# Changing side chains on a minibinder for a Streptomyces regulator

The surface that this binder covers on its target, a predicted transcriptional regulator from Streptomyces, consists mostly of helices, alongside strands joined by a short loop. It mixes aromatic and aliphatic side chains with small polar ones and several arginines.

Target sequence: MNARRSRSPGGLEREVIACLAAAGDPRTASEVQAELGDGLAYNTVLTALSRLYVKGVLQRSPRGRAFAYRLAGGGAVDAEAAVTAHRMRMLLEAGKDRTSVLARFVGSLDEETEILLRALLDESERQDKP

Starting sequence of the 77-residue minibinder: SMSDAEKAKEFLALIEVLWDLWDKYGDSMSPEVREALENLQAETIEKIFKLAEQAKESGEDDDPELAAMLAEFYAQQ

The two are predicted to dock like this:
Amino acid sequence: MNARRSRSPGGLEREVIACLAAAGDPRTASEVQAELGDGLAYNTVLTALSRLYVKGVLQRSPRGRAFAYRLAGGGAVDAEAAVTAHRMRMLLEAGKDRTSVLARFVGSLDEETEILLRALLDESERQDKP
Amino acid sequence: SMSDAEKAKEFLALIEVLWDLWDKYGDSMSPEVREALENLQAETIEKIFKLAEQAKESGEDDDPELAAMLAEFYAQQ
């Protein structure tokens, strides 16, 4: 076993995002591995980078024959929002009763957030209409 | 033609080979070869995630062999 036995979902992804935000320029998987340390296996770091890339949190560009990664949104605030949104989706997918979880979440919102959520959902329906 | 689930399983098999090569020889590779192998690993992992998502969208995600291979892939993280 080459790395810690387990890491919470999104914990490594949050650290990767923080690393890239602090760097300010694109980094390869090896450079991110070196920066994070902690005995992280290369394949663990590369998989986290690739997952974030597929989800649109990161962009990548060629650097020699490899890829260098950077934040897609251009800043740590956008990256933090993307990480948080991803974690929320993961929690919903991990739960057995998505409807109950969503009901409790919506019921906990203050009025300002509820209004924002309605506006966002209305916009999403417009883009998804056949 | 191969389904998205069957393609995903082939890339899951490929990434295991690529990680073994990396673990055994990565530190002794030239920078150029090391970079090329990094690129190939990244592309392979990207395809795994995309094909697994596509298989879920098409109802192929109940393939027990694919589920087992994905669980093992994620456990190596």
């Amino acid at each position: 076993m080459n790395a810690r036995r387990s890491r919470s979902p999104g914990g490594l992804e949050r650290e990767v995002i923080a690393c890239l935000a602090a760097a300010g320029d694109p980094r390869t998987a090896s450079e991110v591995q070196a920066e994070l340390g902690d005995g992280l296996a290369y394949n663990t770091v590369l998989t986290a980078l690739s997952r974030l890339y597929v989800k649109g949190v990161l962009q990548r560009s060629p650097r020699g024959r490899a890829f260098a990664y950077r934040l897609a949104g251009g800043g740590a605030v956008d990256a933090e929002a993307a990480v948080t949104a991803h974690r929320m989706r993961m929690l919903l997918e991990a739960g057995k009763d998505r409807t109950s979880v969503l009901a409790r979440f919506v019921g906990s919102l203050d009025e300002e957030t509820e209004i924002l959520l309605r506006a966002l959902l209305d916009e999403s329906e417009r883009q998804d209409k056949p | 033609s191969m389904s998205d689930a069957e393609k995903a399983k082939e890339f899951l098999a490929l990434i295991e080979v690529l990680w073994d090569l990396w673990d055994k020889y990565g530190d002794s590779m030239s920078p150029e070869v090391r970079e090329a192998l990094e690129n190939l690993q990244a592309e392979t992992i990207e395809k795994i995630f995309k094909l697994a998502e596509q298989a879920k969208e098409s109802g192929e995600d109940d393939d027990p062999e694919l589920a087992a291979m994905l669980a093992e892939f994620y456990a190596q993280q």

All complexes described here were computer models, so every binding outcome is a prediction rather than a measurement.

## Tryptophan 19 to phenylalanine

The first candidate changed tryptophan 19 to phenylalanine in the binder's first helix and gave a predicted gain. The starting design could not be placed reliably on the target, whereas Phe19 rested against target Asn43. The smaller aromatic ring may have been easier to accommodate. This became the best design so far.

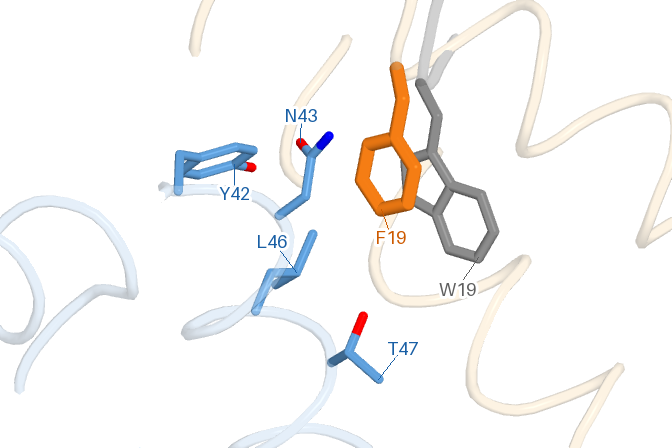
Tryptophan 19 to phenylalanine, with the old side chain gray, the new one orange, and target Tyr42, Asn43, Leu46 and Thr47 blue. Throughout, dashed lines are the polar contacts of just the one model drawn; a bond that most other predictions lack is treated as absent in the text.

## Alanine 52 to leucine

With alanine 52 changed to leucine in the second helix, the modelled interaction got much stronger, and the change was kept. Neither side chain touched the target consistently, but binder Phe19, Glu32 and Gln77 gained contacts with target Leu46, Arg65 and Thr44, respectively. Leucine may have acted indirectly, by improving the binder's internal packing.

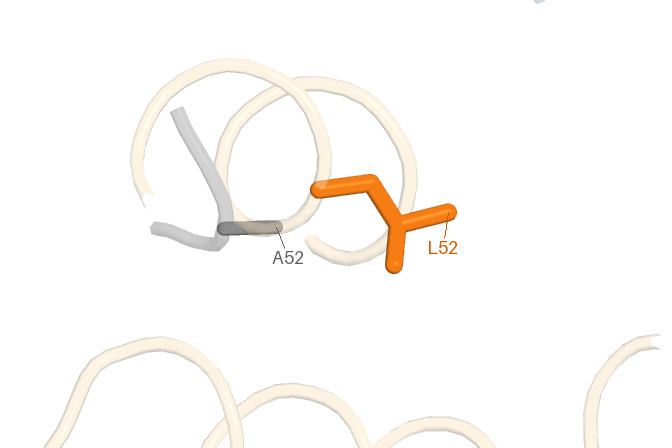
Alanine 52 to leucine, with no target residue near enough to draw.

## Glutamine 76 to asparagine

Changing glutamine 76 to asparagine in the third helix left predicted binding about the same. Gln76 had no stable target contact at this stage, while Asn76 made a backbone hydrogen bond to target Asn43. Perhaps offsetting this, binder Ile45 lost contact with target Thr47, and binder Gln77 lost its backbone hydrogen bond to target Thr44. Glutamine stayed.

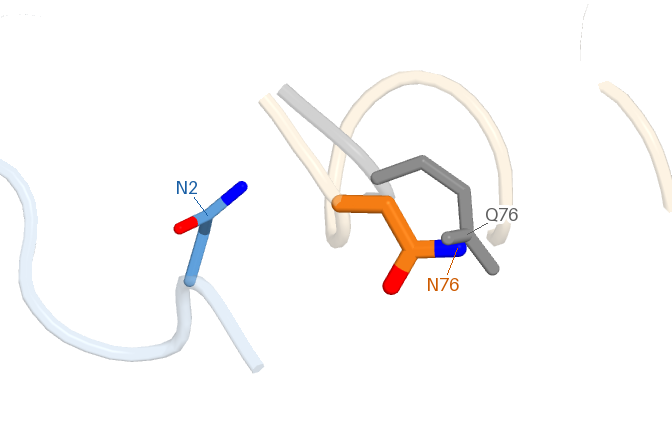
Glutamine 76 to asparagine, shown with target Asn2.

## Alanine 42 to valine

Changing alanine 42 to valine in the second helix brought a large predicted loss. Ala42 had sat against target Phe67, but valine met target Leu46 instead. Binder Asn39 and Glu43 also lost Phe67, and binder Gln41 lost its packing against target Tyr42. The branched side chain probably crowded a close fit, and alanine was retained.

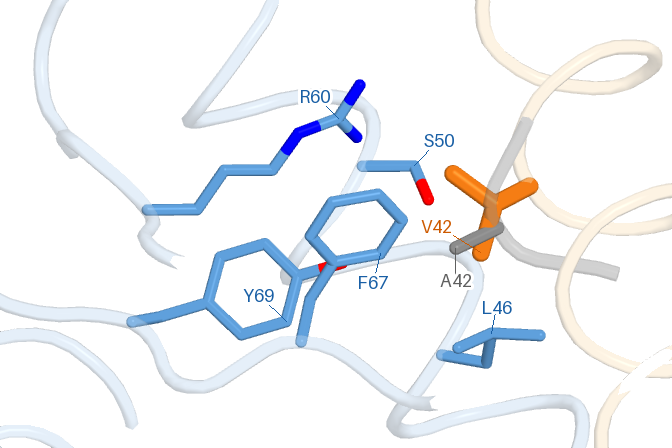
Alanine 42 to valine among target Leu46, Ser50, Arg60, Phe67 and Tyr69.

## Asparagine 39 to glutamine

The candidate changing asparagine 39 to glutamine, also in the second helix, was expected to be a stronger binder. Gln39 preserved the contact with target Phe67 and added target Arg65, although binder Phe49 lost target Ser50. The extra methylene group plausibly supplied the reach to the target's loop. This became the best design so far.

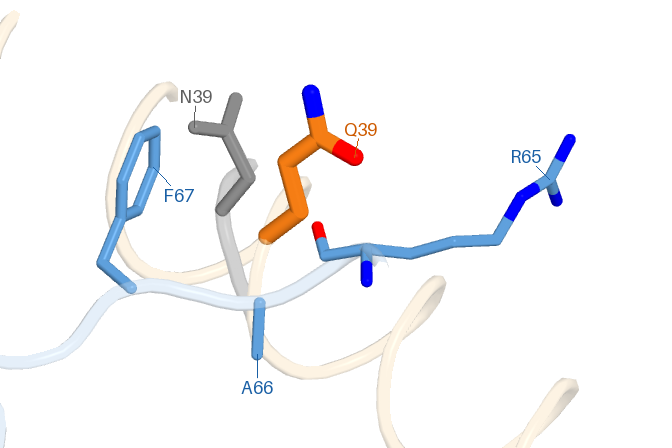
Asparagine 39 to glutamine beside target Arg65, Ala66 and Phe67.

## Alanine 42 to glutamine

When alanine 42 was changed to glutamine, the modelled interaction got much weaker, and the candidate was dropped. Gln42 touched target Leu46 and Ala66 as well as Phe67. However, binder Phe19 lost Leu46, and binder Glu35 lost both Ala66 and its hydrogen bond to the target's Arg65 backbone. As with valine, added bulk seemed to disturb the surrounding interface.

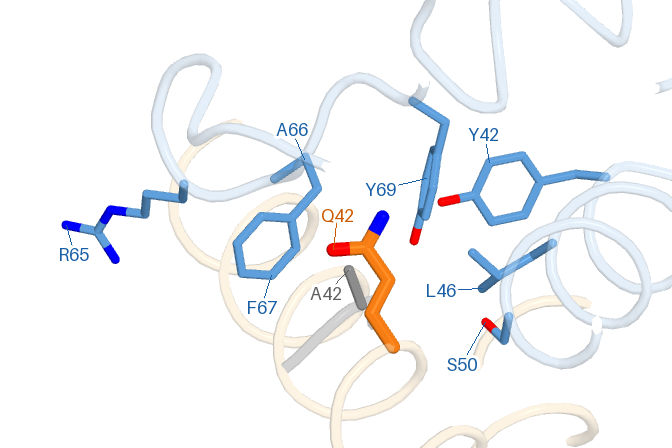
Alanine 42 to glutamine, with target residues including Leu46, Arg65, Ala66 and Phe67.

## Tryptophan 22 to tyrosine

Changing tryptophan 22 to tyrosine in the first helix produced a predicted loss and was not carried forward. Both rings lay against target Tyr42, but binder Glu38 no longer touched target Ala66. Tryptophan's broader ring may have supported this part of the interface better.

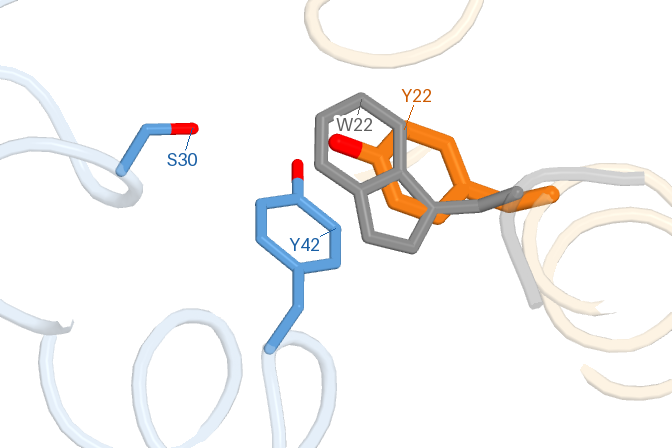
Tryptophan 22 to tyrosine near target Ser30 and Tyr42.

## Phenylalanine 49 to glutamate

With phenylalanine 49 changed to glutamate in the second helix, the candidate was expected to be a much weaker binder and was discarded. The ring had nestled among target Thr47, Arg51 and Val54, while glutamate left no dependable binding arrangement. Despite the arginine's positive charge, this patch apparently favored a large nonpolar surface over a carboxylate.

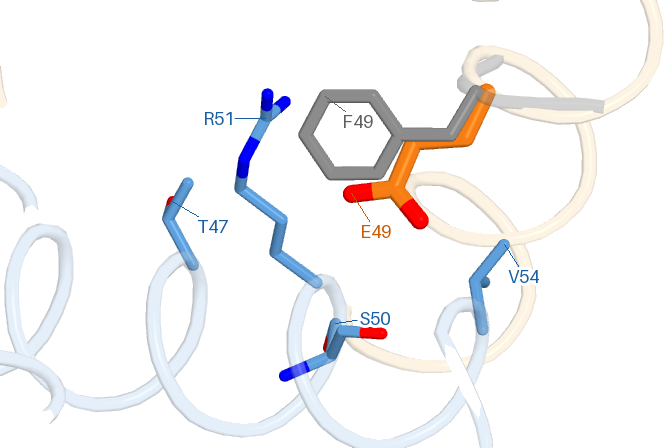
Phenylalanine 49 to glutamate, overlaid on the earlier pose with target Thr47, Ser50, Arg51 and Val54.

## Glutamine 41 to isoleucine

Changing glutamine 41 to isoleucine in the second helix caused a large predicted loss, so glutamine remained. Gln41 had touched target Tyr42 and Leu46 and hydrogen-bonded to Tyr42. Isoleucine, whose side chain cannot form hydrogen bonds, kept only Leu46. Binder Phe19 and Glu35 also lost target Leu46 and Ala66, respectively, suggesting that the amide helped position the binder.

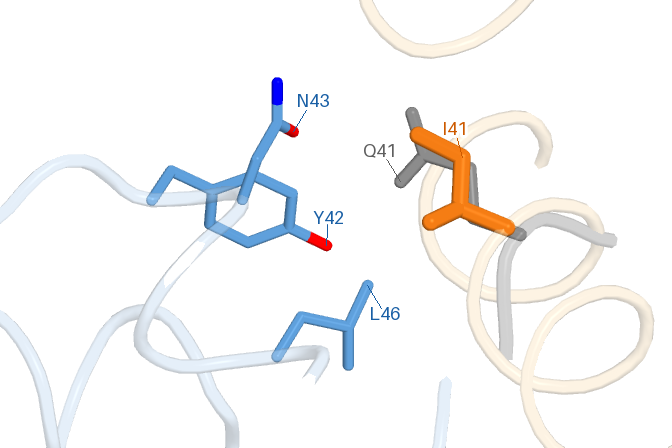
Glutamine 41 to isoleucine beside target Tyr42, Asn43 and Leu46.

## Glutamate 46 to aspartate

Shortening glutamate 46 to aspartate in the second helix made the modelled interaction weaker, and the change was set aside. Both acids touched target Tyr53 and Val54 and formed a salt bridge with target Arg60. Binder Tyr74 even gained a hydrogen bond to target Arg51, so the contacts did not explain the loss.

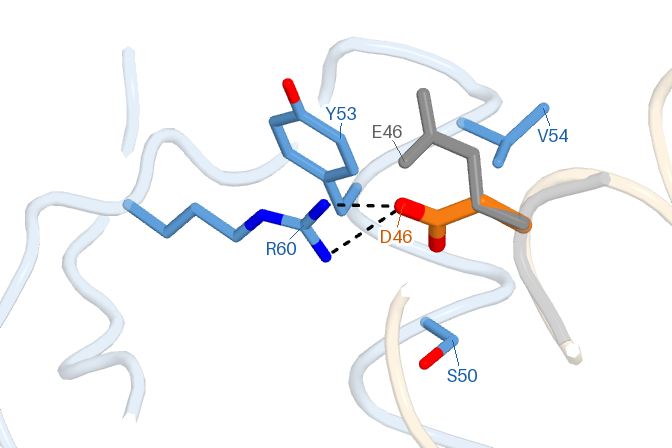
Glutamate 46 to aspartate with target Ser50, Tyr53, Val54 and Arg60.

## Phenylalanine 19 to arginine

Changing phenylalanine 19 to arginine gave a large predicted loss. The ring had rested on target Asn43 and Leu46, but with arginine the binder's placement became uncertain. A flexible, charged side chain was probably a poor partner for the nonpolar leucine. Phenylalanine stayed.

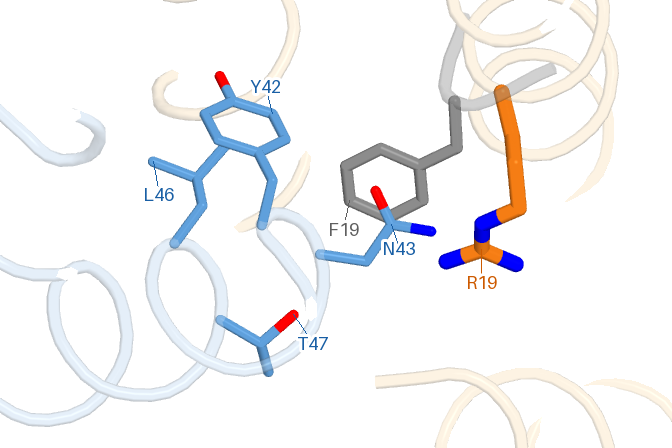
Phenylalanine 19 to arginine, overlaid on the earlier pose with target Tyr42, Asn43, Leu46 and Thr47.

## Tryptophan 22 to methionine

The candidate changing tryptophan 22 to methionine was expected to be a much weaker binder and was dropped. Met22 still touched target Tyr42, and binder Asp23 gained a hydrogen bond to target Asn43. Yet binder Gln41 lost its packing and hydrogen bond with Tyr42, and binder Phe19 lost target Leu46. Together with the tyrosine result, this suggested that a broad aromatic ring supported nearby contacts.

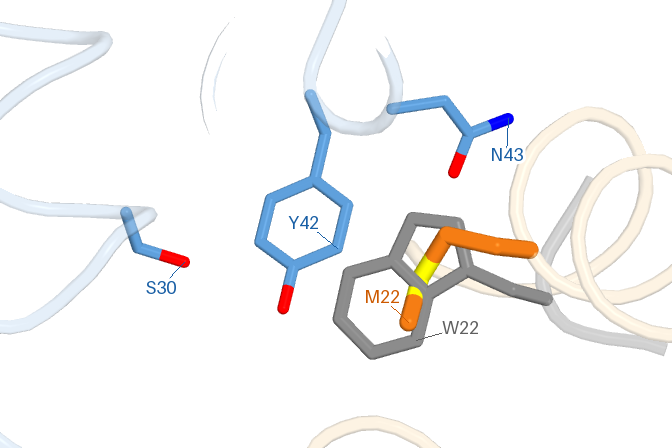
Tryptophan 22 to methionine near target Ser30, Tyr42 and Asn43.

## Glutamine 41 to tryptophan

Changing glutamine 41 to tryptophan led to a large predicted loss and was not kept. Glutamine had engaged target Tyr42 and Leu46, whereas this candidate yielded no trustworthy complex. As with isoleucine, a hydrophobic replacement seemed unable to stand in for the slender amide, and here bulk may have added to the problem.

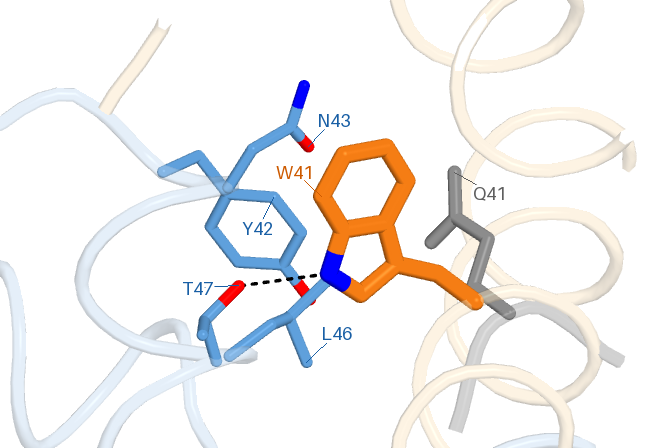
Glutamine 41 to tryptophan with target Tyr42, Asn43, Leu46 and Thr47.

## Glutamate 38 to lysine

After glutamate 38 was changed to lysine in the second helix, the modelled interaction got much weaker. Glu38 had hydrogen-bonded to target Ser30 and touched target Ala66, but with lysine no clear binding position emerged. Lysine reverses the charge and cannot accept a hydrogen bond from serine, and either difference may have mattered. Glutamate was retained.

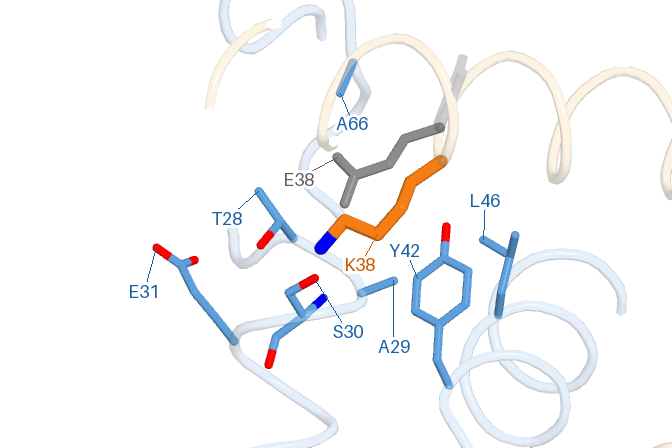
Glutamate 38 to lysine, overlaid on the earlier pose with target residues including Ser30, Glu31 and Ala66.

## Glutamate 35 to leucine

Changing glutamate 35 to leucine in the second helix resulted in a large predicted loss, and the candidate was discarded. Leucine still lay against target Arg65 and Ala66 but lacked the hydrogen bond to the Arg65 backbone, a likely anchor on this loop. Binder Glu38 also lost Ala66, while binder Gln54 gained a contact with target Met90.

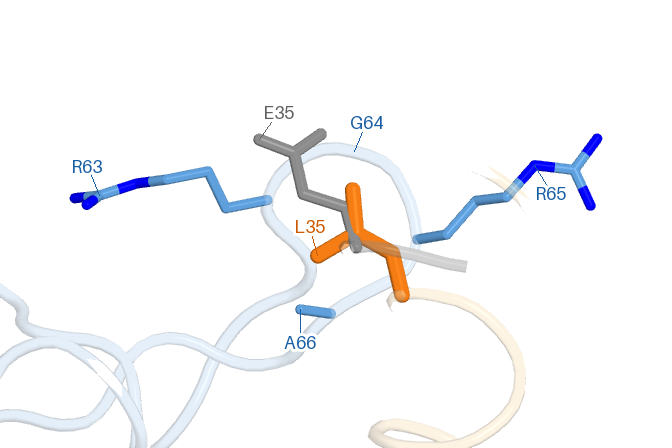
Glutamate 35 to leucine beside target Arg63, Gly64, Arg65 and Ala66.

## Alanine 55 to valine

Changing alanine 55 to valine in the second helix yielded a predicted gain, making this the best design so far. Neither residue had a lasting contact with the target, but binder Phe49 regained target Ser50. The benefit was presumably indirect, perhaps through a small adjustment of the helix.

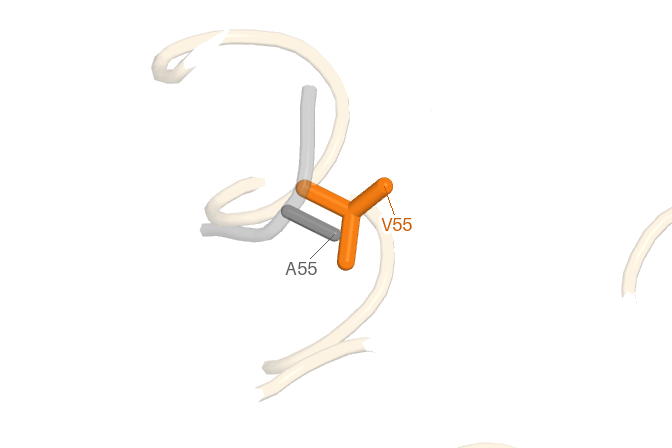
Alanine 55 to valine, with the old binder overlaid on the new pose and no target residue near enough to draw.

## Aspartate 20 to serine

With aspartate 20 changed to serine in the first helix, the modelled interaction was essentially unchanged. Neither side chain engaged the target consistently, which probably explained why removing the charge mattered little. Aspartate stayed.

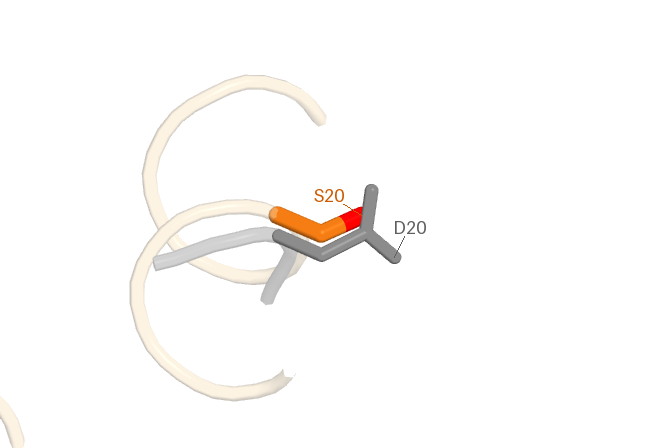
Aspartate 20 to serine, with no target residue close enough to show.

## Phenylalanine 19 to arginine with valine 55 present

Changing phenylalanine 19 to arginine, now in the binder carrying Val55, again produced a large predicted loss and was not kept. Without the ring against target Asn43 and Leu46, the binder once more could not be placed reliably.

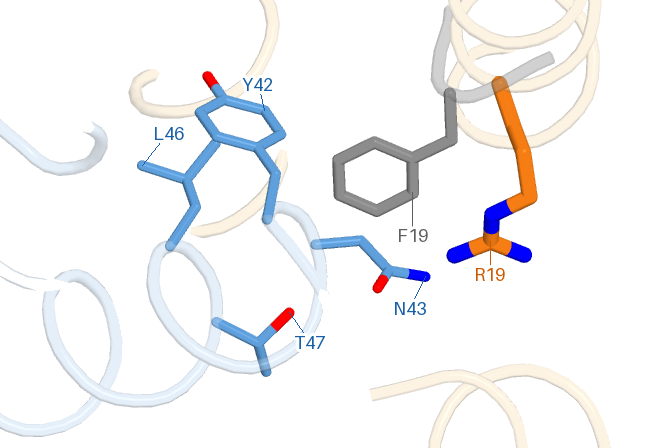
Phenylalanine 19 to arginine, superimposed on the earlier pose beside target Tyr42, Asn43, Leu46 and Thr47.

## The resulting design

The best design overall combined tryptophan 19 to phenylalanine, asparagine 39 to glutamine, alanine 52 to leucine and alanine 55 to valine. It was expected to be a much stronger binder than the starting design, and its interface was modelled with confidence.

Final sequence: SMSDAEKAKEFLALIEVLFDLWDKYGDSMSPEVREALEQLQAETIEKIFKLLEQVKESGEDDDPELAAMLAEFYAQQ

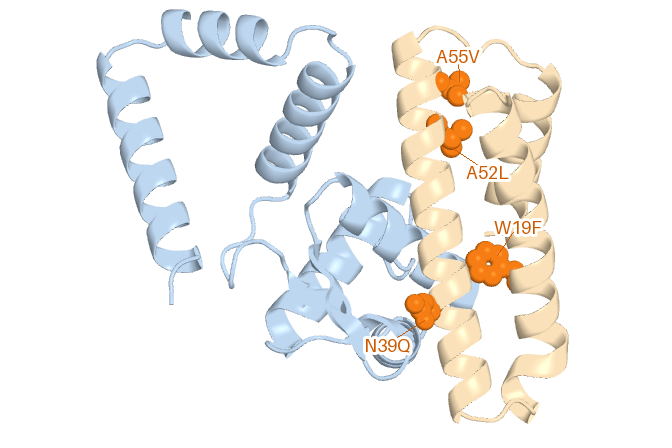
The whole final complex, with the target pale blue, the binder pale orange and side chains that differ from the start as orange spheres.

## What this target wants from a binder

The binder's second helix carried most of the modelled interface. The predictions favored hydrogen-bonding side chains at Glu35, Glu38 and Gln41, facing the target's Arg65 backbone, Ser30 and Tyr42, respectively. They preferred the longer amide of Gln39 against target Arg65 and Phe67, the longer acid of Glu46 opposite target Arg60, and the small Ala42 against Phe67.

Aromatic rings were favored at binder Phe19 against target Asn43 and Leu46, at Trp22 against target Tyr42, and at Phe49 against target Thr47, Ser50, Arg51 and Val54. Away from the target, the larger nonpolar Leu52 and Val55 each outperformed alanine. Binder Glu53 also reached target His86 and Met90, and binder Gln77 met target Thr44 and Thr47, though neither position was varied.

The predictions argued against extra bulk at binder position 42, charged replacements at 19 or 49, smaller side chains at 22, charge reversal at 38, and hydrophobic replacements at 35 or 41.